# Editing a minibinder against a Psychrobacter adhesin

The surface this binder covers is a stretch of β-sheet with neighbouring loops and a little helix, where aromatic and aliphatic side chains mix with polar ones. It belongs to a surface-adhesin E family protein from Psychrobacter, and the sequence may be just one domain. All structures and binding outcomes here are computed, not measured.

Target sequence: MKKLIACSLTFLIAIAANATNWVEIASYKQENDFYYIDTDSMNVTSKEYQMVTAFFKTNKMDFKVNGKTAYSSRQQWGINCRNRSYSILAVVFYDLNGRVIDRYEKGISFVPYRVAHPDTLVSDILDETCSIAGFNK

Starting binder, 66 residues: MSKKEKILKKYLTEEEYKEFEEFAKKYGLNPDDFSDSELAFIIFTIVYSFAIQYGNSNRKFEFKLN

This is the structural model for those sequences.
Amino acid sequence: MKKLIACSLTFLIAIAANATNWVEIASYKQENDFYYIDTDSMNVTSKEYQMVTAFFKTNKMDFKVNGKTAYSSRQQWGINCRNRSYSILAVVFYDLNGRVIDRYEKGISFVPYRVAHPDTLVSDILDETCSIAGFNK
Amino acid sequence: MSKKEKILKKYLTEEEYKEFEEFAKKYGLNPDDFSDSELAFIIFTIVYSFAIQYGNSNRKFEFKLN
Repeated sequence: MKKLIACSLTFLIAIAANATNWVEIASYKQENDFYYIDTDSMNVTSKEYQMVTAFFKTNKMDFKVNGKTAYSSRQQWGINCRNRSYSILAVVFYDLNGRVIDRYEKGISFVPYRVAHPDTLVSDILDETCSIAGFNK
Repeated sequence: MSKKEKILKKYLTEEEYKEFEEFAKKYGLNPDDFSDSELAFIIFTIVYSFAIQYGNSNRKFEFKLN
């Protein structure tokens, strides 16, 4: 009887589960300012409260962090689609060449949620994210 | 006024600090319990949220806690 080798496929499948997919969700086109969501990073953390986490990136930033200028960032947001609130859970700042300047990660037991005000960039980001997650209807 | 409150007032505008006070009251937070990294993160989240929520693109953020 011939033996079949199938062991290695299991490990490859687990590794491949971390793919990314950046989709534009908001912009100020006159400012050349674009915001993207990684739809593969989306995680529904509560169906009852319609809570979602996902990663976002920006192509524009005007922040100085520890004496260095951040030109872009990647951020993790928590979004509550039921009460229309959001929280920024983590951020990584990048220079013009895409190198990390600094990062801040959630290391406290609370993360303040704040209401997305109507007709704001944040409300557009929230609405599109909640639509992708399937909560708008 | 505590050391952490002085840092918050140094980096936050009056309106931004008011938002921090409302959050601190709602969640029972004492800024003296924050590490420097936690304080930096909270300051960033408030300043950035104001910039993207209220359209203040001219708000320059410079942050240094070390």

The binder lays its third helix across this surface and pairs a short strand with the target's backbone. Each step edits the working design, meaning the best so far, and is compared with it. Residues belong to the binder unless assigned to the target.

## Step 1: I42M/I52L

The predicted outcome of I42M/I52L is a gain of affinity. Both sit in helix 3. I52 touches target W77 and V122, and leucine adds target Y35 and L121, so its shape may fill this hydrophobic pocket better. Position 42 shifts from target F110 to P112. Either edit could be responsible, and both are kept.

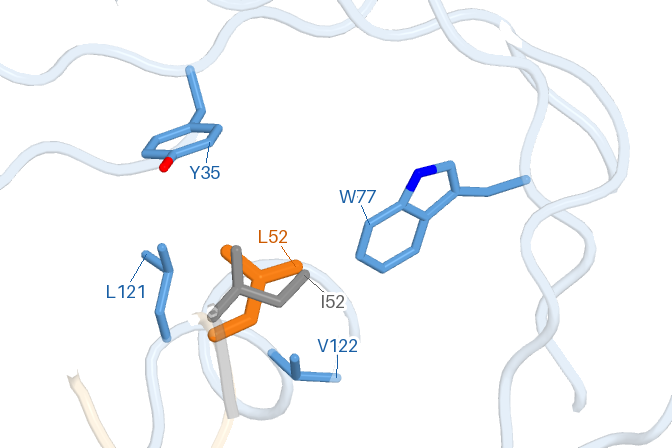
I52L with target Y35, W77, L121 and V122; close-ups show old side chains in gray, new ones in orange and target residues in blue. Here and below, any dashes link polar atoms that lie close in one sampled model; the discussion ignores those that don't recur across predictions.

## Step 2: S37R/S57P/F63L

With S37R/S57P/F63L, predicted affinity goes up. In helix 3, S37 only grazes target Y104, whereas arginine lies against it, forms a salt bridge with target D102 and hydrogen-bonds to the target R103 backbone. Loop residue P57 finds target Y28. In the strand, L63 gives up target V65 but retains the backbone bonds to target K64 and N66. All three carry forward.

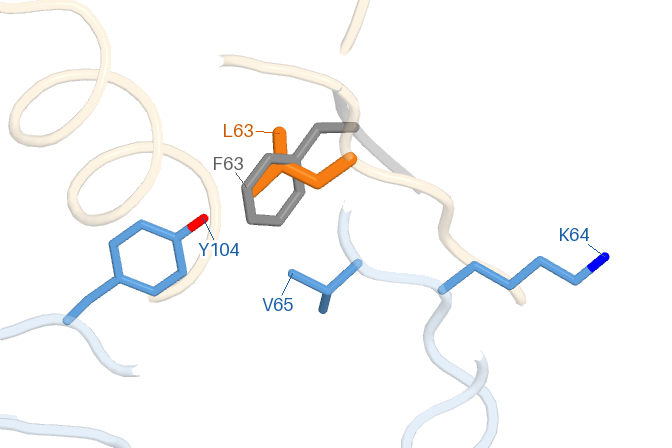
F63L with target K64, V65 and Y104.

## Step 3: E19N/I46V

Carrying E19N/I46V, the binder is predicted to bind more weakly than the working design. In helix 2, E19's salt bridge with target R114 becomes a neutral hydrogen bond. Position 46 hardly reaches that arginine before or after. The missing charge pair is the likelier cost, and neither edit is kept.

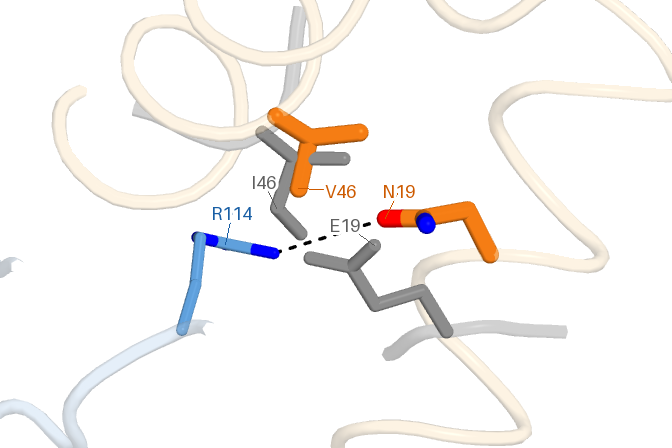
E19N and I46V with target R114.

## Step 4: Y48F/Y54W/N58S

For Y48F/Y54W/N58S, we'd expect binding about on par with the working design's. In helix 3, F48 keeps target Q75 but loses target M61 and F63. In the loop, W54 settles against target H117, while S58 drops the hydrogen bond to target E31. Gains and losses may cancel, and the working design stays.

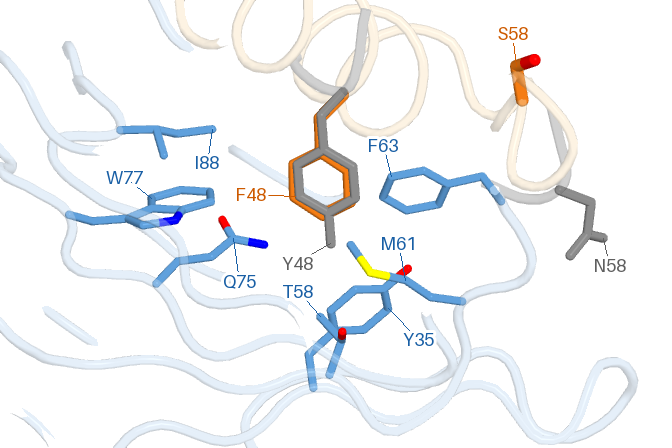
Y48F and N58S with target residues including M61, F63 and Q75.

## Step 5: Y54H/N58Q/E62D

In silico, Y54H/N58Q/E62D should raise affinity. The longer Q58 trades the bond to target E31 for contact with target F63. In the strand, D62 still meets target K64 and adds hydrogen bonds to the backbone of target N66 and G67. H54 has no lasting contact, where tyrosine had little, so the other two look more influential. All three are adopted.

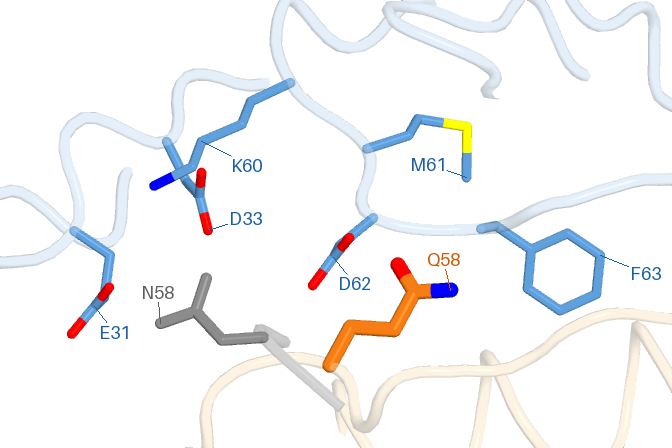
N58Q with target residues including E31, M61 and F63.

## Step 6: E19I/L52K

The E19I/L52K form performs far worse in prediction, with no reliable bound arrangement. Isoleucine cannot form E19's salt bridge with target R114, and lysine brings a charge to where leucine sat among target Y35, W77, L121 and V122. Either could be costly, and both are discarded.

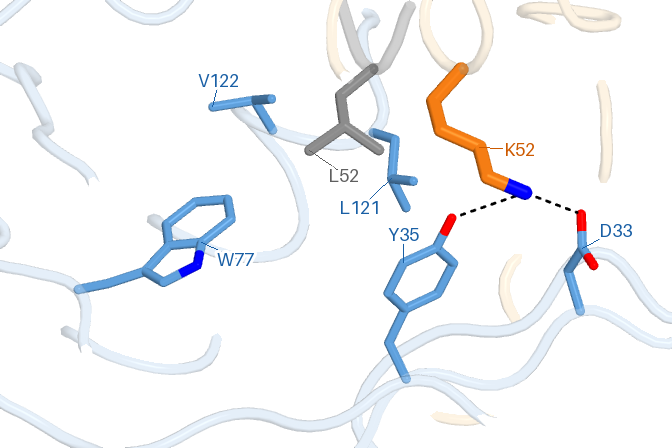
L52K with target residues including Y35, W77, L121 and V122.

## Step 7: F34N/Q58E/L63A

The predicted result of F34N/Q58E/L63A is a large loss of affinity. The complex is too uncertain to give new contacts. Previously, Q58 and L63 both touched target F63, and L63 also reached target Y104, so adding a charge and trimming the leucine may spoil that packing. Loop residue F34 had no persistent target contact but might support the binder's fold. None is kept.

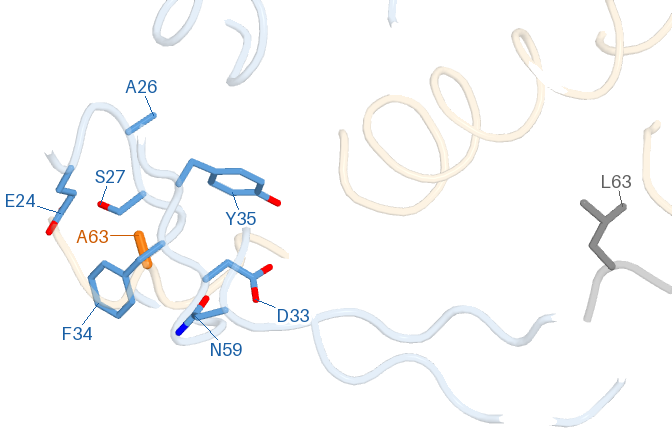
L63A, with the variant laid onto the earlier design's pose, near target residues including D33, F34 and Y35.

## Step 8: F44A/T45S

With F44A/T45S, predicted affinity drops steeply, and the binder has no dependable placement. In helix 3, F44 covered target F63, V91 and F93, and T45 touched target I88. Both edits remove nonpolar bulk, probably leaving this patch underfilled. The pair is rejected.

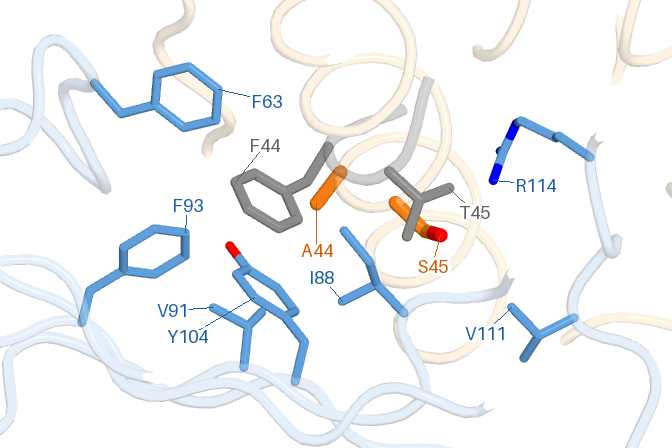
F44A and T45S with target residues including F63, I88, V91 and F93.

## Step 9: E19L/Y48F/L52E

Carrying E19L/Y48F/L52E, the binder is expected to bind far more weakly, and its position is unresolved. Y48F, at the contact with target M61, Q75 and I88, was tolerated with other partners in step 4. Suspicion therefore falls on losing the target R114 salt bridge and charging the pocket around position 52, as in step 6. Nothing carries forward.

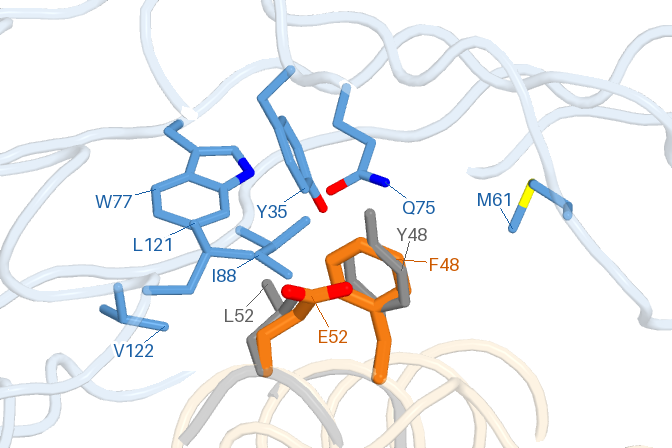
L52E and Y48F with target residues including Y35, Q75, W77 and L121.

## Step 10: F23M/Q53N

For F23M/Q53N, we'd expect stronger binding. In helix 2, M23 retains phenylalanine's contacts with target P112 and R114. At the end of helix 3, N53 keeps the hydrogen bonds to the target V115 and H117 backbone, swaps one with target Y86 for one with T120, and touches target Y86 and A116. The shorter amide seems to suit this loop, though its effect is not isolated. Both edits are kept.

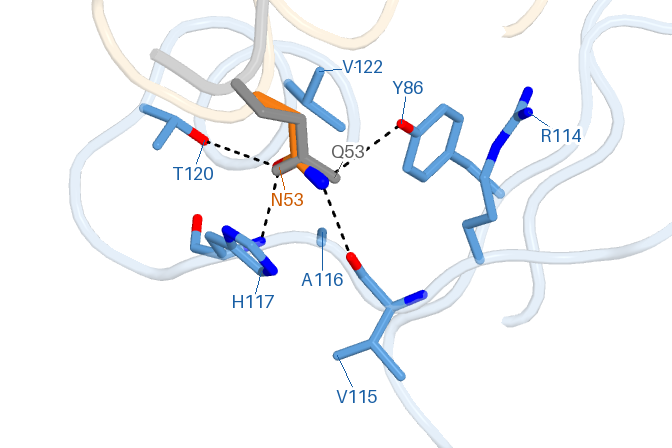
Q53N with target residues including Y86, V115, H117 and T120.

## Step 11: T45Q/L63R

In silico, T45Q/L63R should lower affinity sharply. Q45 exchanges packing against target I88 for a bond to its backbone and contact with target V111. R63 loses leucine's contacts with target F63 and Y104, along with the backbone bonds to target K64 and N66. Loosened strand pairing plausibly explains the drop, and both edits are set aside.

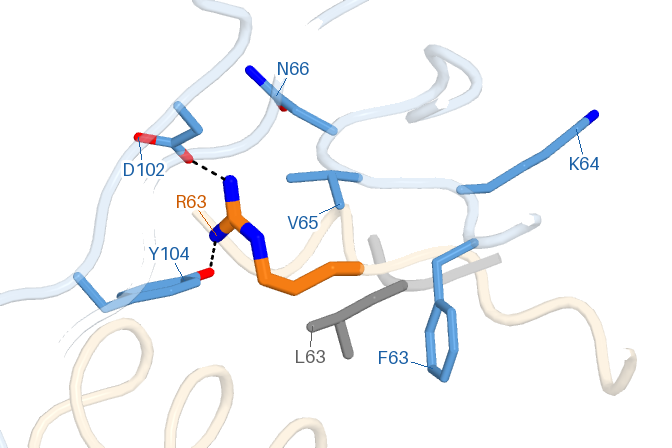
L63R with target residues including F63, K64, N66 and Y104.

## Step 12: F44I/Y48M

The F44I/Y48M form performs better in prediction. I44 keeps target F93 and gains Y104, while leaving target M61, F63 and V91. One turn along, M48 gives up target M61 and tyrosine's hydrogen bond to target Q75, but spreads over target F63, V91 and F93. The flexible methionine appears to cover ground the phenylalanine vacates, so the edits may work together. Both enter the working design.

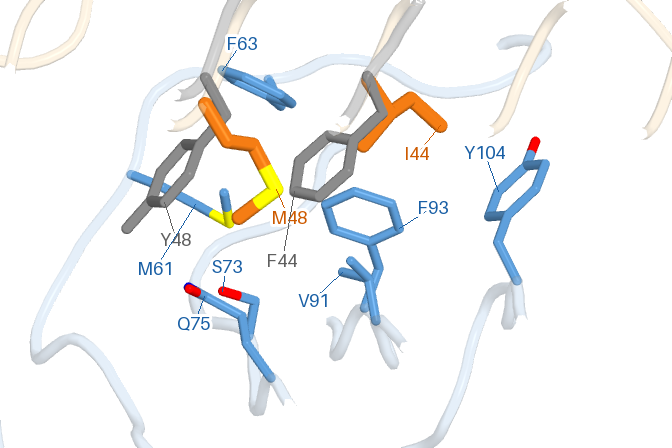
Y48M and F44I with target residues including F63, V91, F93 and Y104.

## Step 13: K6E/N53D/F61I

The predicted outcome of K6E/N53D/F61I is a loss of affinity. Position 6, in helix 1, stays clear of the target. D53 loses asparagine's hydrogen bonds to target V115, H117 and T120, perhaps because a carboxylate cannot donate them. In the strand, I61 still touches target F63 but loses the backbone bond to target D62. None is retained.

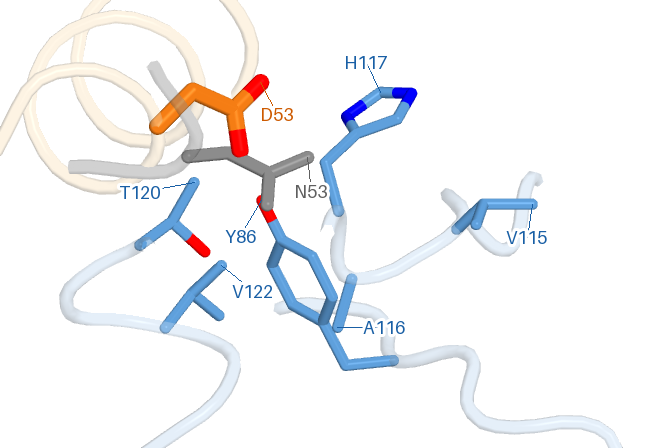
N53D with target residues including V115, H117 and T120.

## Step 14: A24V/F61V

With A24V/F61V, predicted affinity goes down. Position 24, in helix 2, has no regular target contact either way, and V61 preserves the backbone bonds to target D62 and K64 and the contact with target F63. The edited residues' contacts don't explain the loss, although neighbouring helix 2 residues loosen against target Y113 and R114. The working design stands.

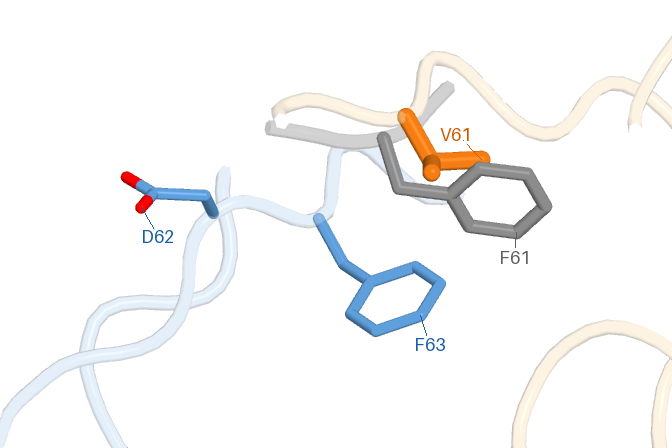
F61V with target D62 and F63.

## Step 15: F41E/D62E

Carrying F41E/D62E, the binder should form a much weaker interaction in the model. In helix 3, F41 spans target L89, A90, Y104, E105, K106 and V111. Glutamate keeps only target Y104 and E105, the latter a like charge. E62 still meets target K64 and was present in earlier working designs, so the lost ring is the likelier cause. Both are dropped.

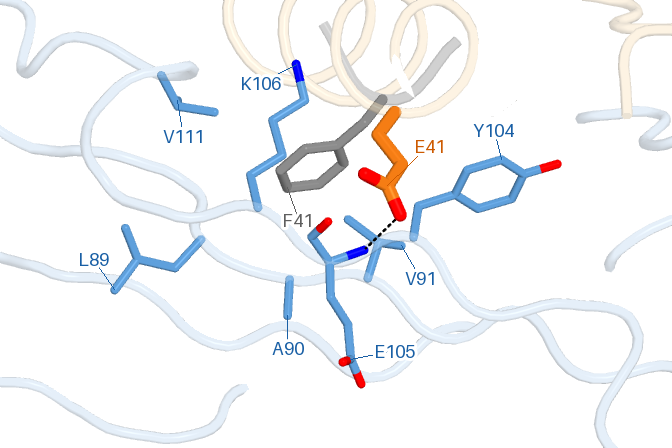
F41E with target residues including L89, Y104, E105 and V111.

## Step 16: A40R/F61I

For A40R/F61I, we'd expect far weaker binding. In helix 3, R40 keeps alanine's contact with target Y104 and adds hydrogen bonds to target N66 and Y104 and a salt bridge with target D102. However, I61 again loses the backbone bond to target D62, and E19's salt bridge with target R114 disappears. The bulky arginine may shift the binder, so new bonds need not mean a better fit. Neither edit is kept.

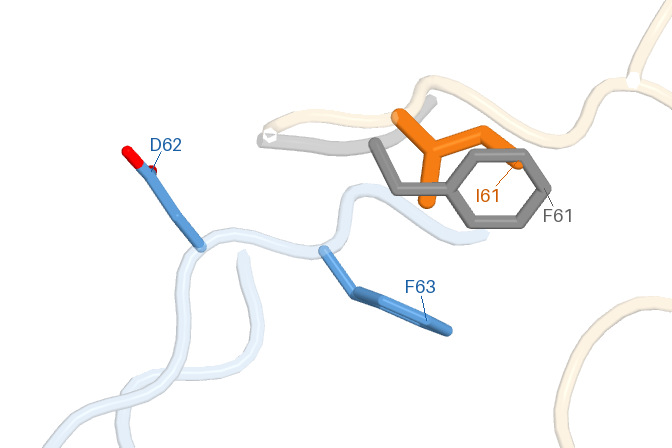
F61I with target D62 and F63.

## Step 17: L52Q/P57F

In silico, L52Q/P57F should greatly reduce affinity. Q52 hydrogen-bonds to target Y35 and touches target W77, but loses leucine's contacts with target Y28 and L121. F57 stays on target Y28 and exchanges target E31 for L121. Even an uncharged polar group may be unwelcome at position 52, though replacing the rigid proline could also matter. Both are rejected.

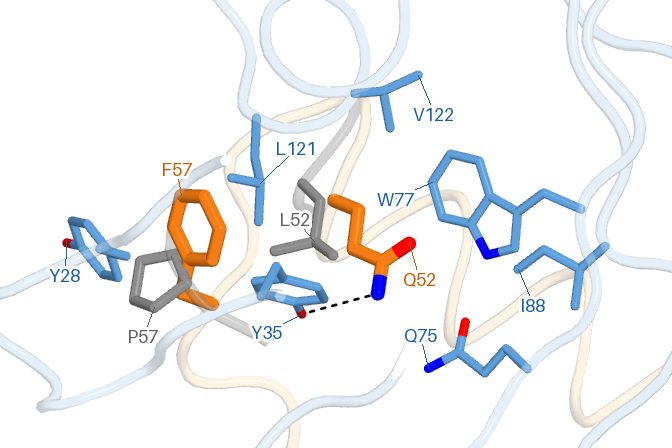
L52Q and P57F with target residues including Y28, Y35, W77 and L121.

## What this target wants from a binder

The best design comes from step 12. It carries F23M/S37R/I42M/F44I/Y48M/I52L/Q53N/Y54H/S57P/N58Q/E62D/F63L, has a confidently modelled interface and is predicted to bind far better than the start.

Final binder: MSKKEKILKKYLTEEEYKEFEEMAKKYGLNPDDFSDRELAFMIITIVMSFALNHGNPQRKFDLKLN

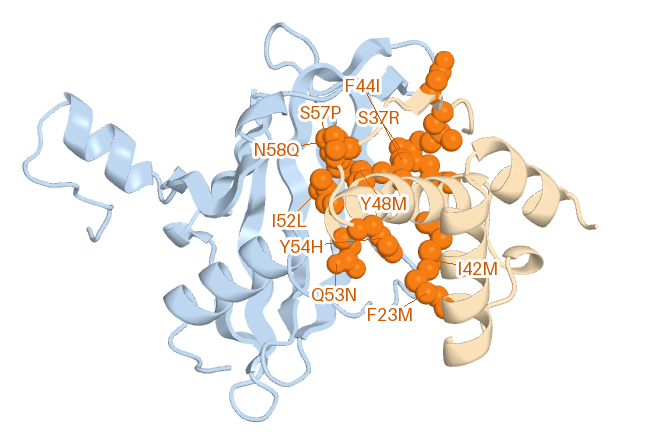
The final complex, with the target pale blue, the binder pale orange and side chains that differ from the start as orange spheres.

Because edits always came in groups, preferences at single positions are inferences. The predictions favor a hydrophobic face on helix 3: an aromatic ring at 41, isoleucine at 44 with methionine at 48 over the patch around target F93, and leucine at 52 beside target Y35 and L121.

Around that face, they favor glutamate at 19 for target R114, arginine at 37 for target D102, and asparagine at 53 for the target's V115 to T120 loop. The strand does best with phenylalanine at 61 and leucine at 63, its backbone paired with target D62, K64 and N66.

The predictions argue against charged or polar side chains at 52, acids at 41 or 53, alanine at 44, arginine at 40, alanine or arginine at 63, smaller branched residues at 61, and removing the charge at 19.